Biochemist: How does an antibody grip a surface made mostly of loops and crowded with aspartate and glutamate? Those side chains are costly to strip of water, and nonpolar patches are few.

Structural biologist: That is the problem at this site on a SnoaL-like domain-containing protein. Every structure and outcome here is a computed prediction, and none is an assay result.

Biochemist: The target sequence is: MPSRREADGAEPESGRQGGDANGEGPGDERDKRGPVALARAYYGALDTGEYDRLRSLLDPGFVQNRPDRTFEGRDRFVAFMRDERPNTDTTHVVERVYPAGPGVAVRGRLLDADGEELFAFVDVFGVEDGRLTALETYAADS

The starting antibody Fv is: VH: EVQLQQSGPELEKPGASVKISCMASGYTFTDYSMNWVKQSNGKSLEWIGNIYPGNGDTRYNQKFKDKATLTVDKSSSTAYMQLKSLTSEDSAVYYCARGLTPSKSKSVMAYWGQGTSVTVSS VL: DIVMTQSPATLSVTPGDRVSLSCRASQSIYKLYHWYQQKSHESPRLLIKYGKPTDIPSRFSGSGSGSDFTLSINSVEPEDVGVYYCQNAYALPLTFGSGTKLEIK

This is the structural model for those sequences.
Amino acid sequence: MPSRREADGAEPESGRQGGDANGEGPGDERDKRGPVALARAYYGALDTGEYDRLRSLLDPGFVQNRPDRTFEGRDRFVAFMRDERPNTDTTHVVERVYPAGPGVAVRGRLLDADGEELFAFVDVFGVEDGRLTALETYAADS
Amino acid sequence: EVQLQQSGPELEKPGASVKISCMASGYTFTDYSMNWVKQSNGKSLEWIGNIYPGNGDTRYNQKFKDKATLTVDKSSSTAYMQLKSLTSEDSAVYYCARGLTPSKSKSVMAYWGQGTSVTVSS
Amino acid sequence: DIVMTQSPATLSVTPGDRVSLSCRASQSIYKLYHWYQQKSHESPRLLIKYGKPTDIPSRFSGSGSGSDFTLSINSVEPEDVGVYYCQNAYALPLTFGSGTKLEIK
Repeated sequence: MPSRREADGAEPESGRQGGDANGEGPGDERDKRGPVALARAYYGALDTGEYDRLRSLLDPGFVQNRPDRTFEGRDRFVAFMRDERPNTDTTHVVERVYPAGPGVAVRGRLLDADGEELFAFVDVFGVEDGRLTALETYAADS
Repeated sequence: EVQLQQSGPELEKPGASVKISCMASGYTFTDYSMNWVKQSNGKSLEWIGNIYPGNGDTRYNQKFKDKATLTVDKSSSTAYMQLKSLTSEDSAVYYCARGLTPSKSKSVMAYWGQGTSVTVSS
Repeated sequence: DIVMTQSPATLSVTPGDRVSLSCRASQSIYKLYHWYQQKSHESPRLLIKYGKPTDIPSRFSGSGSGSDFTLSINSVEPEDVGVYYCQNAYALPLTFGSGTKLEIK
């Protein structure tokens, strides 16, 4: 049985994004957007601590796979990111975005609150019906 | 210069409570989280929890959530830890330790108090 | 909880020796770990943050990512006597290894 675990703000790879889609009117239902916009919104929500917004971006069955563990279910994932990370004042720097059919891959770096790199990452997002359904996270070995 | 000055040694009976203080100076107290760590038998280190003085938010190691209560007094720049229902297993040295950066960060304990010895007589 | 396992429990060396202290996490924690030194009658001192040295003597270095970590001292000095702890920084609760005591023969 896995014991309950908490992460230092090491979790990949959501970015705070200052960019937004131009030309869209305001409104929550109008935020259903393509995979790239969803990924950027995901990182923005994490970096600003907007966990209700994070939750709204994820399918109820959202799964994140990491090299050593899996988070199954949106509620478990959001609770971990909100309550169990040692550092929540992180910044996800998005370096490159790769369209991947219905989803998207993102290469970036996770920075701690003082701007030091915790690690580099590739996040591969699955998307269905305007929500994130899956995240495969690969951390660079360096 | 960052300094954390802890209160002096405590000798208590089983069942009592004790409140340890950690007075901070040399920085903006409300900007940095304060951790508490137990050291048993001069060796074993256990993280008890953390408090962010800016808003009072706490996180506890579940092992200690019914043992320890973390509070702060912003006006005196002092963090407190109360231990209740003392047993001999609570005999230890207790440290306060400030985070490295002005954030809610808990993981990097860069500045440590001198420690407070608590002895619970059987 | 993430268990940090340190070995050896005690390491006796001669000044000038190159030594390595081992720490293993019960799961991958990437490079999200710290090392501390505690000399006798002192508080712990941060040596390694996220696998990288802080403002410490250059003879100290950290290596490893994932679940196996090493603290290296490339030429031990008498002042290095103390207990060394690794710490999980990946998830709460923060957890520490049981320590490696470094002694001089």

Numbering runs sequentially along each chain. H: and L: mark the antibody's heavy and light chains, and unprefixed residues belong to the target.

The first trial pairs L:Y90V with L:A91T in CDR-L3. L:Tyr90 hydrogen-bonds to Arg66, while L:Ala91 grazes Glu84 and Pro86. Is predicted binding tighter or looser?

Structural biologist: Looser. No reliable pose emerges, and neither change can be blamed separately. The starting design remains the incumbent, our best so far.

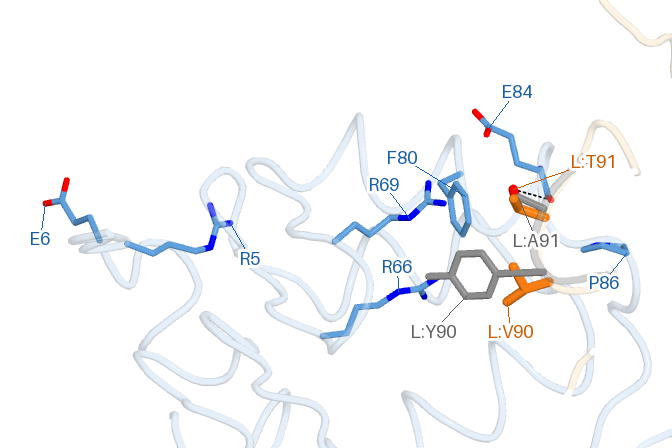
L:Y90V and L:A91T near Arg66, Glu84 and Pro86, with old side chains gray, new ones orange and target residues blue. Each close-up shows one of several predicted models, with close polar atoms joined by dashes; the text counts only contacts that most of the models share.

Biochemist: L:Y90L alone also removes the hydroxyl that bonds to Arg66. The predicted consequence?

Structural biologist: Negligible, so the incumbent stays. The pose shifts, and leucine packs against Pro2 and Asp68. That new packing may offset the lost hydrogen bond.

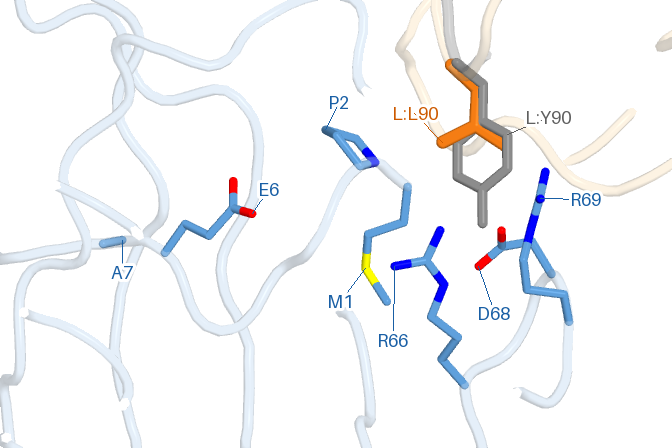
L:Y90L with Pro2, Arg66 and Asp68.

Biochemist: In CDR-H3, H:Ser103 rests against Asp89. Is H:S103T likely to reinforce the interaction?

Structural biologist: No, it likely undermines it, and we keep serine. The variant's placement is uncertain. Threonine retains the hydroxyl, so its extra methyl may crowd the contact or bend the loop differently.

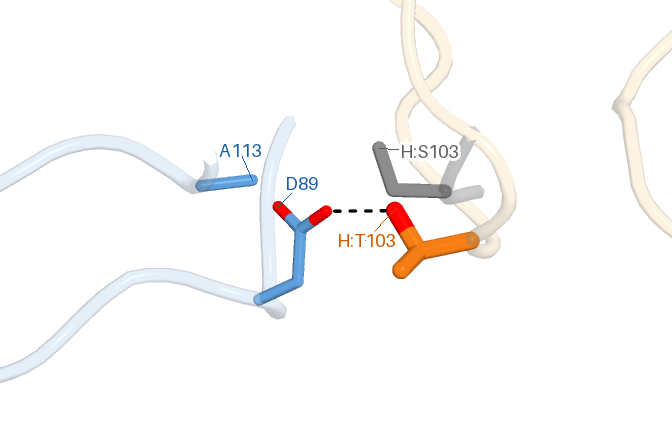
H:S103T with Asp89 and Ala113.

Biochemist: H:Ser105 hydrogen-bonds to Asn87. Does H:S105Q bind more tightly or more loosely in the prediction?

Structural biologist: More loosely, so it is dropped. There is no trustworthy pose to inspect, but glutamine's longer reach may overshoot a partner suited to a short hydroxyl side chain.

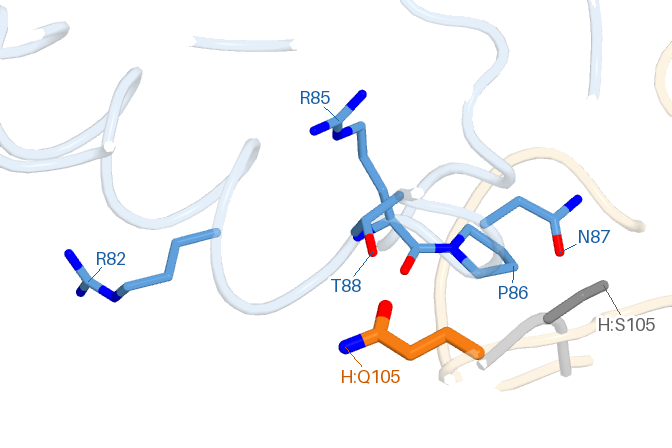
H:S105Q laid onto the earlier design's pose, with Pro86, Asn87 and Thr88.

Biochemist: Next door, H:Lys106 makes a backbone-to-backbone hydrogen bond with Pro86. A verdict on the computed effect of H:K106R?

Structural biologist: Improvement, and it becomes the incumbent. Arginine keeps that bond and also packs against Pro86. H:Lys104 gains contact with Asp89, though H:Arg59 loses its bond to the Asp83 backbone. The charge is unchanged, so added packing is a plausible explanation.

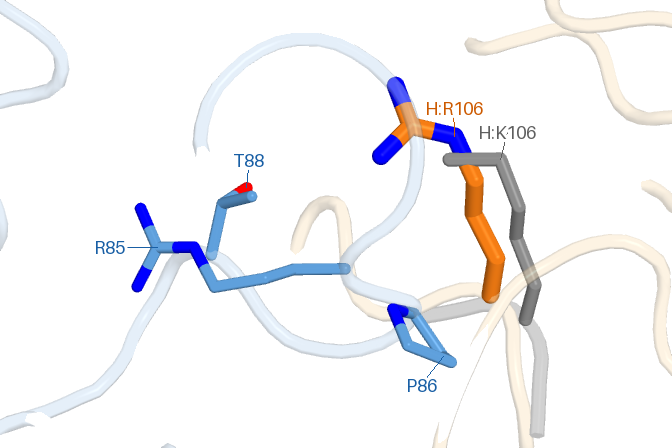
H:K106R with Arg85, Pro86 and Thr88.

Biochemist: H:Ser107 only brushes Pro86 and Asn87 in this incumbent. Would H:S107Y be expected to strengthen the interface?

Structural biologist: No, it is expected to weaken it greatly, and serine stays. No convincing pose is found. I suspect there is no room for a ring, since light contact need not mean empty space.

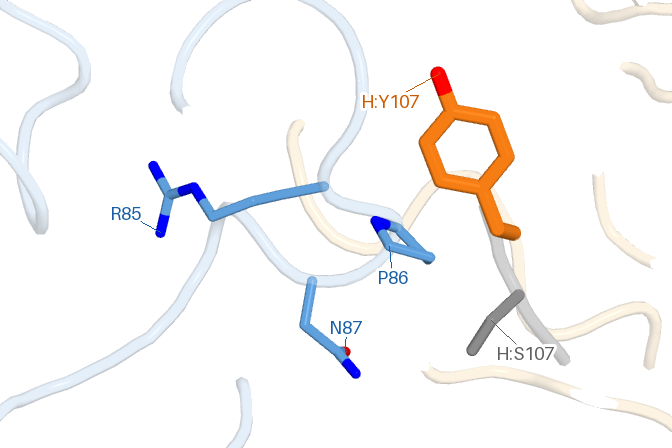
H:S107Y with Arg85, Pro86 and Asn87.

Biochemist: Take L:A91T by itself. L:Ala91 now lies against Phe80. Is the modelled grip tighter or looser?

Structural biologist: Tighter, and the change is carried forward. Threonine still packs on Phe80, and L:Tyr30 gains contact with Asp68. A slightly larger side chain may fill the space better, though the contacts do not settle that.

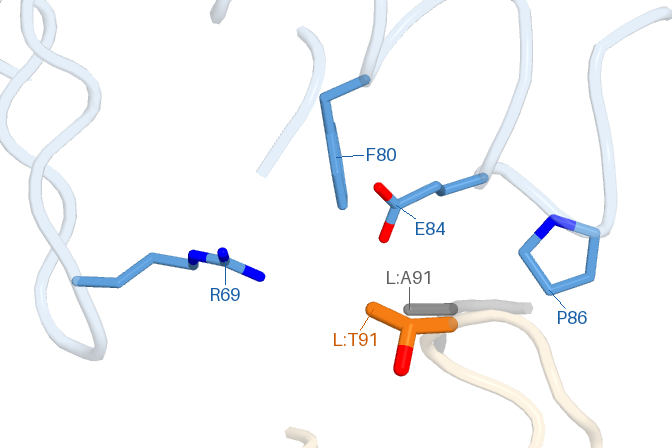
L:A91T with Phe80, Glu84 and Pro86.

Biochemist: Now H:S107T comes with L:K31D in CDR-L1. The serine just touches Pro86, and the lysine just touches Ser142. What is the predicted effect, briefly?

Structural biologist: A steep decline, so neither is kept. The complex has no dependable pose. Threonine adds branching, while aspartate brings negative charge toward an acidic target, and either or both could be responsible.

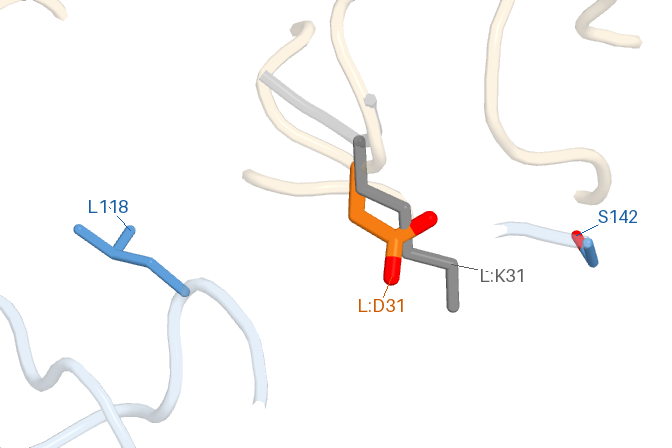
L:K31D with Leu118 and Ser142.

Biochemist: In the incumbent, L:Tyr90 hydrogen-bonds to Arg66 and Asp68 and packs on Asp68. Is L:Y90V likely to reinforce binding here?

Structural biologist: No, it likely weakens it, and tyrosine stays. Valine scarcely reaches Asp68 and Pro86, and L:Gln27 loses its bond to Asp68. Since leucine was tolerated earlier, reach may matter more than the hydroxyl. This also points to valine as the liability in the first trial.

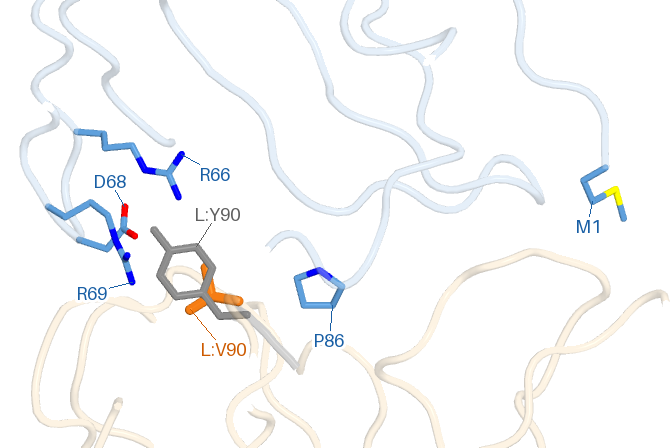
L:Y90V with Arg66, Asp68 and Pro86.

Biochemist: H:Arg106 currently bonds to the backbones of Arg85 and Pro86. With H:R106H, is binding predicted to tighten or loosen?

Structural biologist: To tighten, giving a new incumbent. Histidine preserves the Pro86 backbone bond and adds a hydrogen bond to Asp112. H:Lys104 forms a salt bridge with Asp89, and H:Ser105 and H:Arg59 bond to the backbones of Pro86 and Arg85, respectively, although L:Tyr30 loses some packing. Histidine is mostly neutral, so fit and hydrogen-bond geometry seem to count for more here than positive charge.

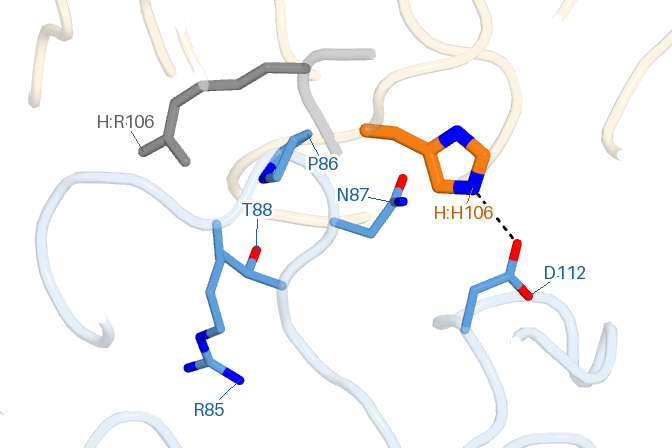
H:R106H with Arg85, Pro86 and Asp112.

Biochemist: H:Ser107 now bonds to Asn87 through both backbone and side chain. Can you sum up the computed effect of H:S107N?

Structural biologist: A large decline, and it is discarded. Asparagine packs on Pro86 but keeps only the backbone bond to Asn87. H:His106 loses its bonds to Pro86 and Asp112, and the H:Lys104 salt bridge goes, despite new links from H:Ser103 to Asp89 and L:Lys49 to Asp114. The larger residue appears to unseat its neighbours.

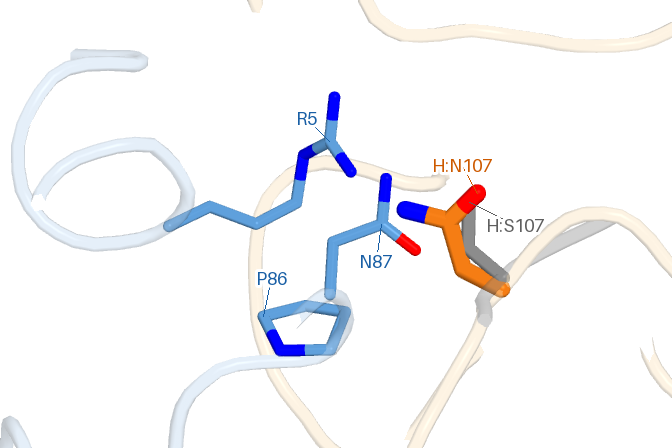
H:S107N with Pro86 and Asn87.

Biochemist: Suppose H:S107N is combined with L:K49R. The serine has those two Asn87 bonds, and framework residue L:Lys49 forms a salt bridge with Glu116. Is reinforcement likely?

Structural biologist: No, binding is likely much weaker, and the incumbent stands. Arginine pairs with Asp114, and asparagine makes both Asn87 bonds this time. Yet H:Ser105 loses its bonds to Thr88, and H:Lys104 again loses its salt bridge. That suggests size at H:107 disturbs the loop even when the local bonds survive. Arginine offers no rescue, but its own effect is unresolved.

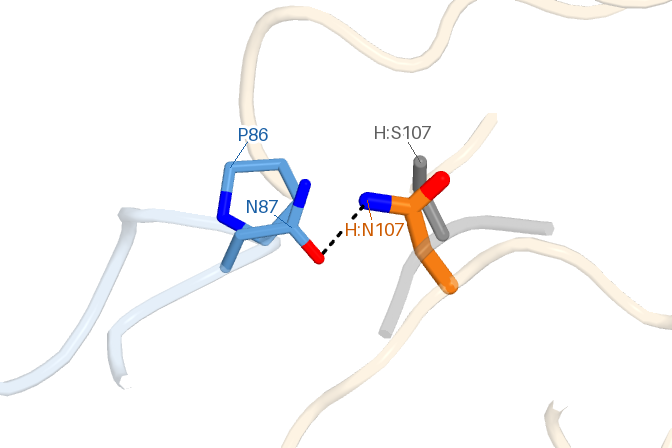
H:S107N with Pro86 and Asn87.

Biochemist: Consider L:L32T with L:L92H. L:Leu32 packs on Leu118 and Phe119. L:Leu92 lies along Glu84, Arg85 and Pro86, with a backbone bond to Glu84. Tighter or looser in the model?

Structural biologist: Far looser, so both leucines stay. Threonine touches Leu118 but no longer Phe119. Histidine hydrogen-bonds to Glu84 and packs on Glu84 and Pro86, but loses Arg85. Elsewhere, some hydrogen bonds appear while CDR-H3 loses packing on Asp89 and Asp114. Polar contacts probably fail to repay the lost nonpolar ones, though the two changes cannot be separated.

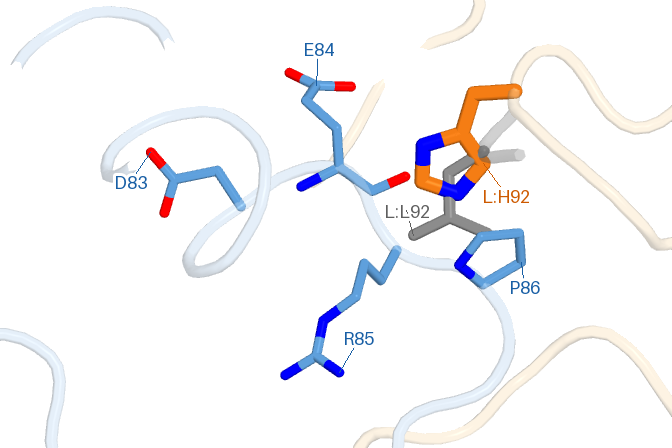
L:L92H with Glu84, Arg85 and Pro86.

Biochemist: L:Ala89 sits at the fringe of Pro86 and Asn87. What is the predicted consequence of L:A89N?

Structural biologist: Little, and alanine is retained. Asparagine makes equally slight contact. Nearby bonds reshuffle, with H:Ser103 gaining one to Asp89 as H:Lys104 loses its salt bridge. The amide apparently finds no partner of its own.

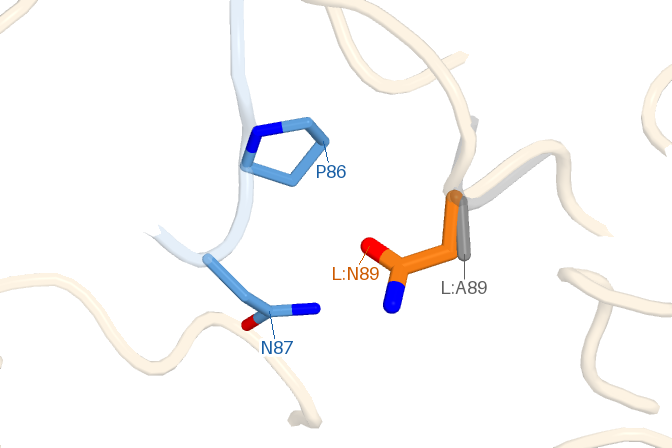
L:A89N with Pro86 and Asn87.

Biochemist: What about H:T101Y with L:Y50F? H:Thr101 packs on Ala113 and Asp114. L:Tyr50, in CDR-L2, hydrogen-bonds to Asp112 and packs on Asp112, Glu116 and Leu118. Is the pair likely to reinforce the interaction?

Structural biologist: Yes, it likely does, and both are kept. H:Tyr101 retains the packing and adds a hydrogen bond to Asp114. L:Phe50 gives up the Asp112 bond and packs on Asn87, Asp112 and Leu118. H:His106 gains a bond to Asp89 as H:Lys104 loses its hold there, L:Ser28 bonds to Asp141, and L:Tyr30 reaches Phe119. The new tyrosine may be well placed while the old hydroxyl was dispensable, but the credit belongs to the pair.

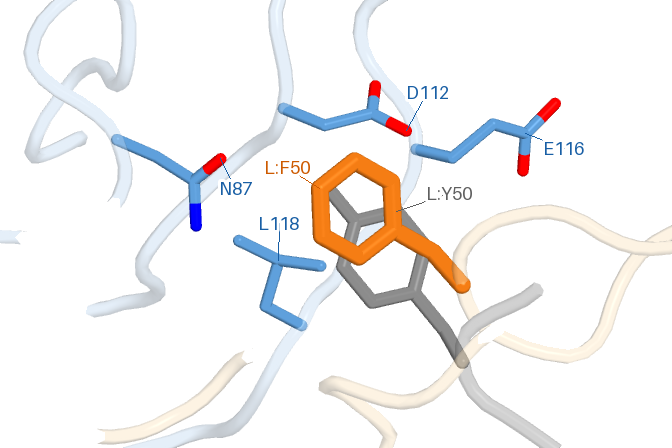
L:Y50F with Asn87, Asp112, Glu116 and Leu118.

Biochemist: Which design is best overall?

Structural biologist: This incumbent, which differs from the start by H:T101Y, H:K106H, L:Y50F and L:A91T. It is predicted to bind far better, and its interface is modelled with confidence.

Its sequence is: VH: EVQLQQSGPELEKPGASVKISCMASGYTFTDYSMNWVKQSNGKSLEWIGNIYPGNGDTRYNQKFKDKATLTVDKSSSTAYMQLKSLTSEDSAVYYCARGLYPSKSHSVMAYWGQGTSVTVSS VL: DIVMTQSPATLSVTPGDRVSLSCRASQSIYKLYHWYQQKSHESPRLLIKFGKPTDIPSRFSGSGSGSDFTLSINSVEPEDVGVYYCQNAYTLPLTFGSGTKLEIK

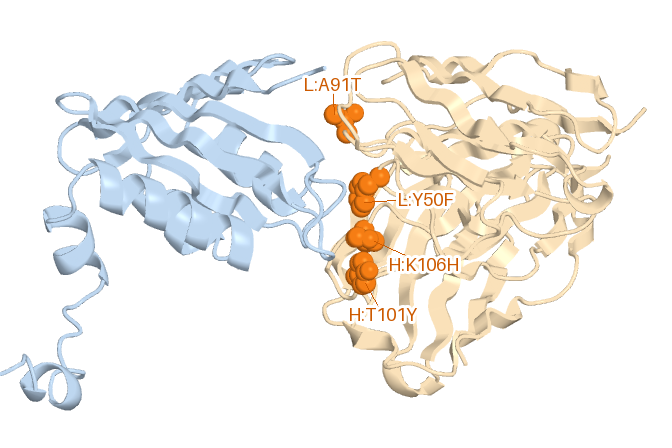
The whole final complex, with the target pale blue, the binder pale orange and side chains that differ from the start as orange spheres.

Biochemist: So what does this target want from a binder?

Structural biologist: The predictions favor a CDR-H3 that follows Pro86, Asn87 and Thr88 closely, making many of its hydrogen bonds through backbone. That means small serines at H:103, H:105 and H:107, with histidine at H:106 within reach of an aspartate. Around this core, H:Tyr101 and L:Lys49 engage Asp114, and H:Arg59 holds the backbone of Arg82 and Asp83.

From the light chain they favor hydrophobic and aromatic packing: L:Tyr30, L:Leu32 and L:Phe50 around Leu118 and Phe119, and L:Leu92 against Glu84 and Pro86. L:90 does best with a side chain long enough to reach Asp68, and L:91 prefers threonine to alanine.

They argue against enlarging those serines, especially H:Ser107, shortening L:90 to valine, or making both leucines polar together. Acidic as this surface is, the predicted gains come with close fit and well-placed hydrogen bonds, and none requires added positive charge.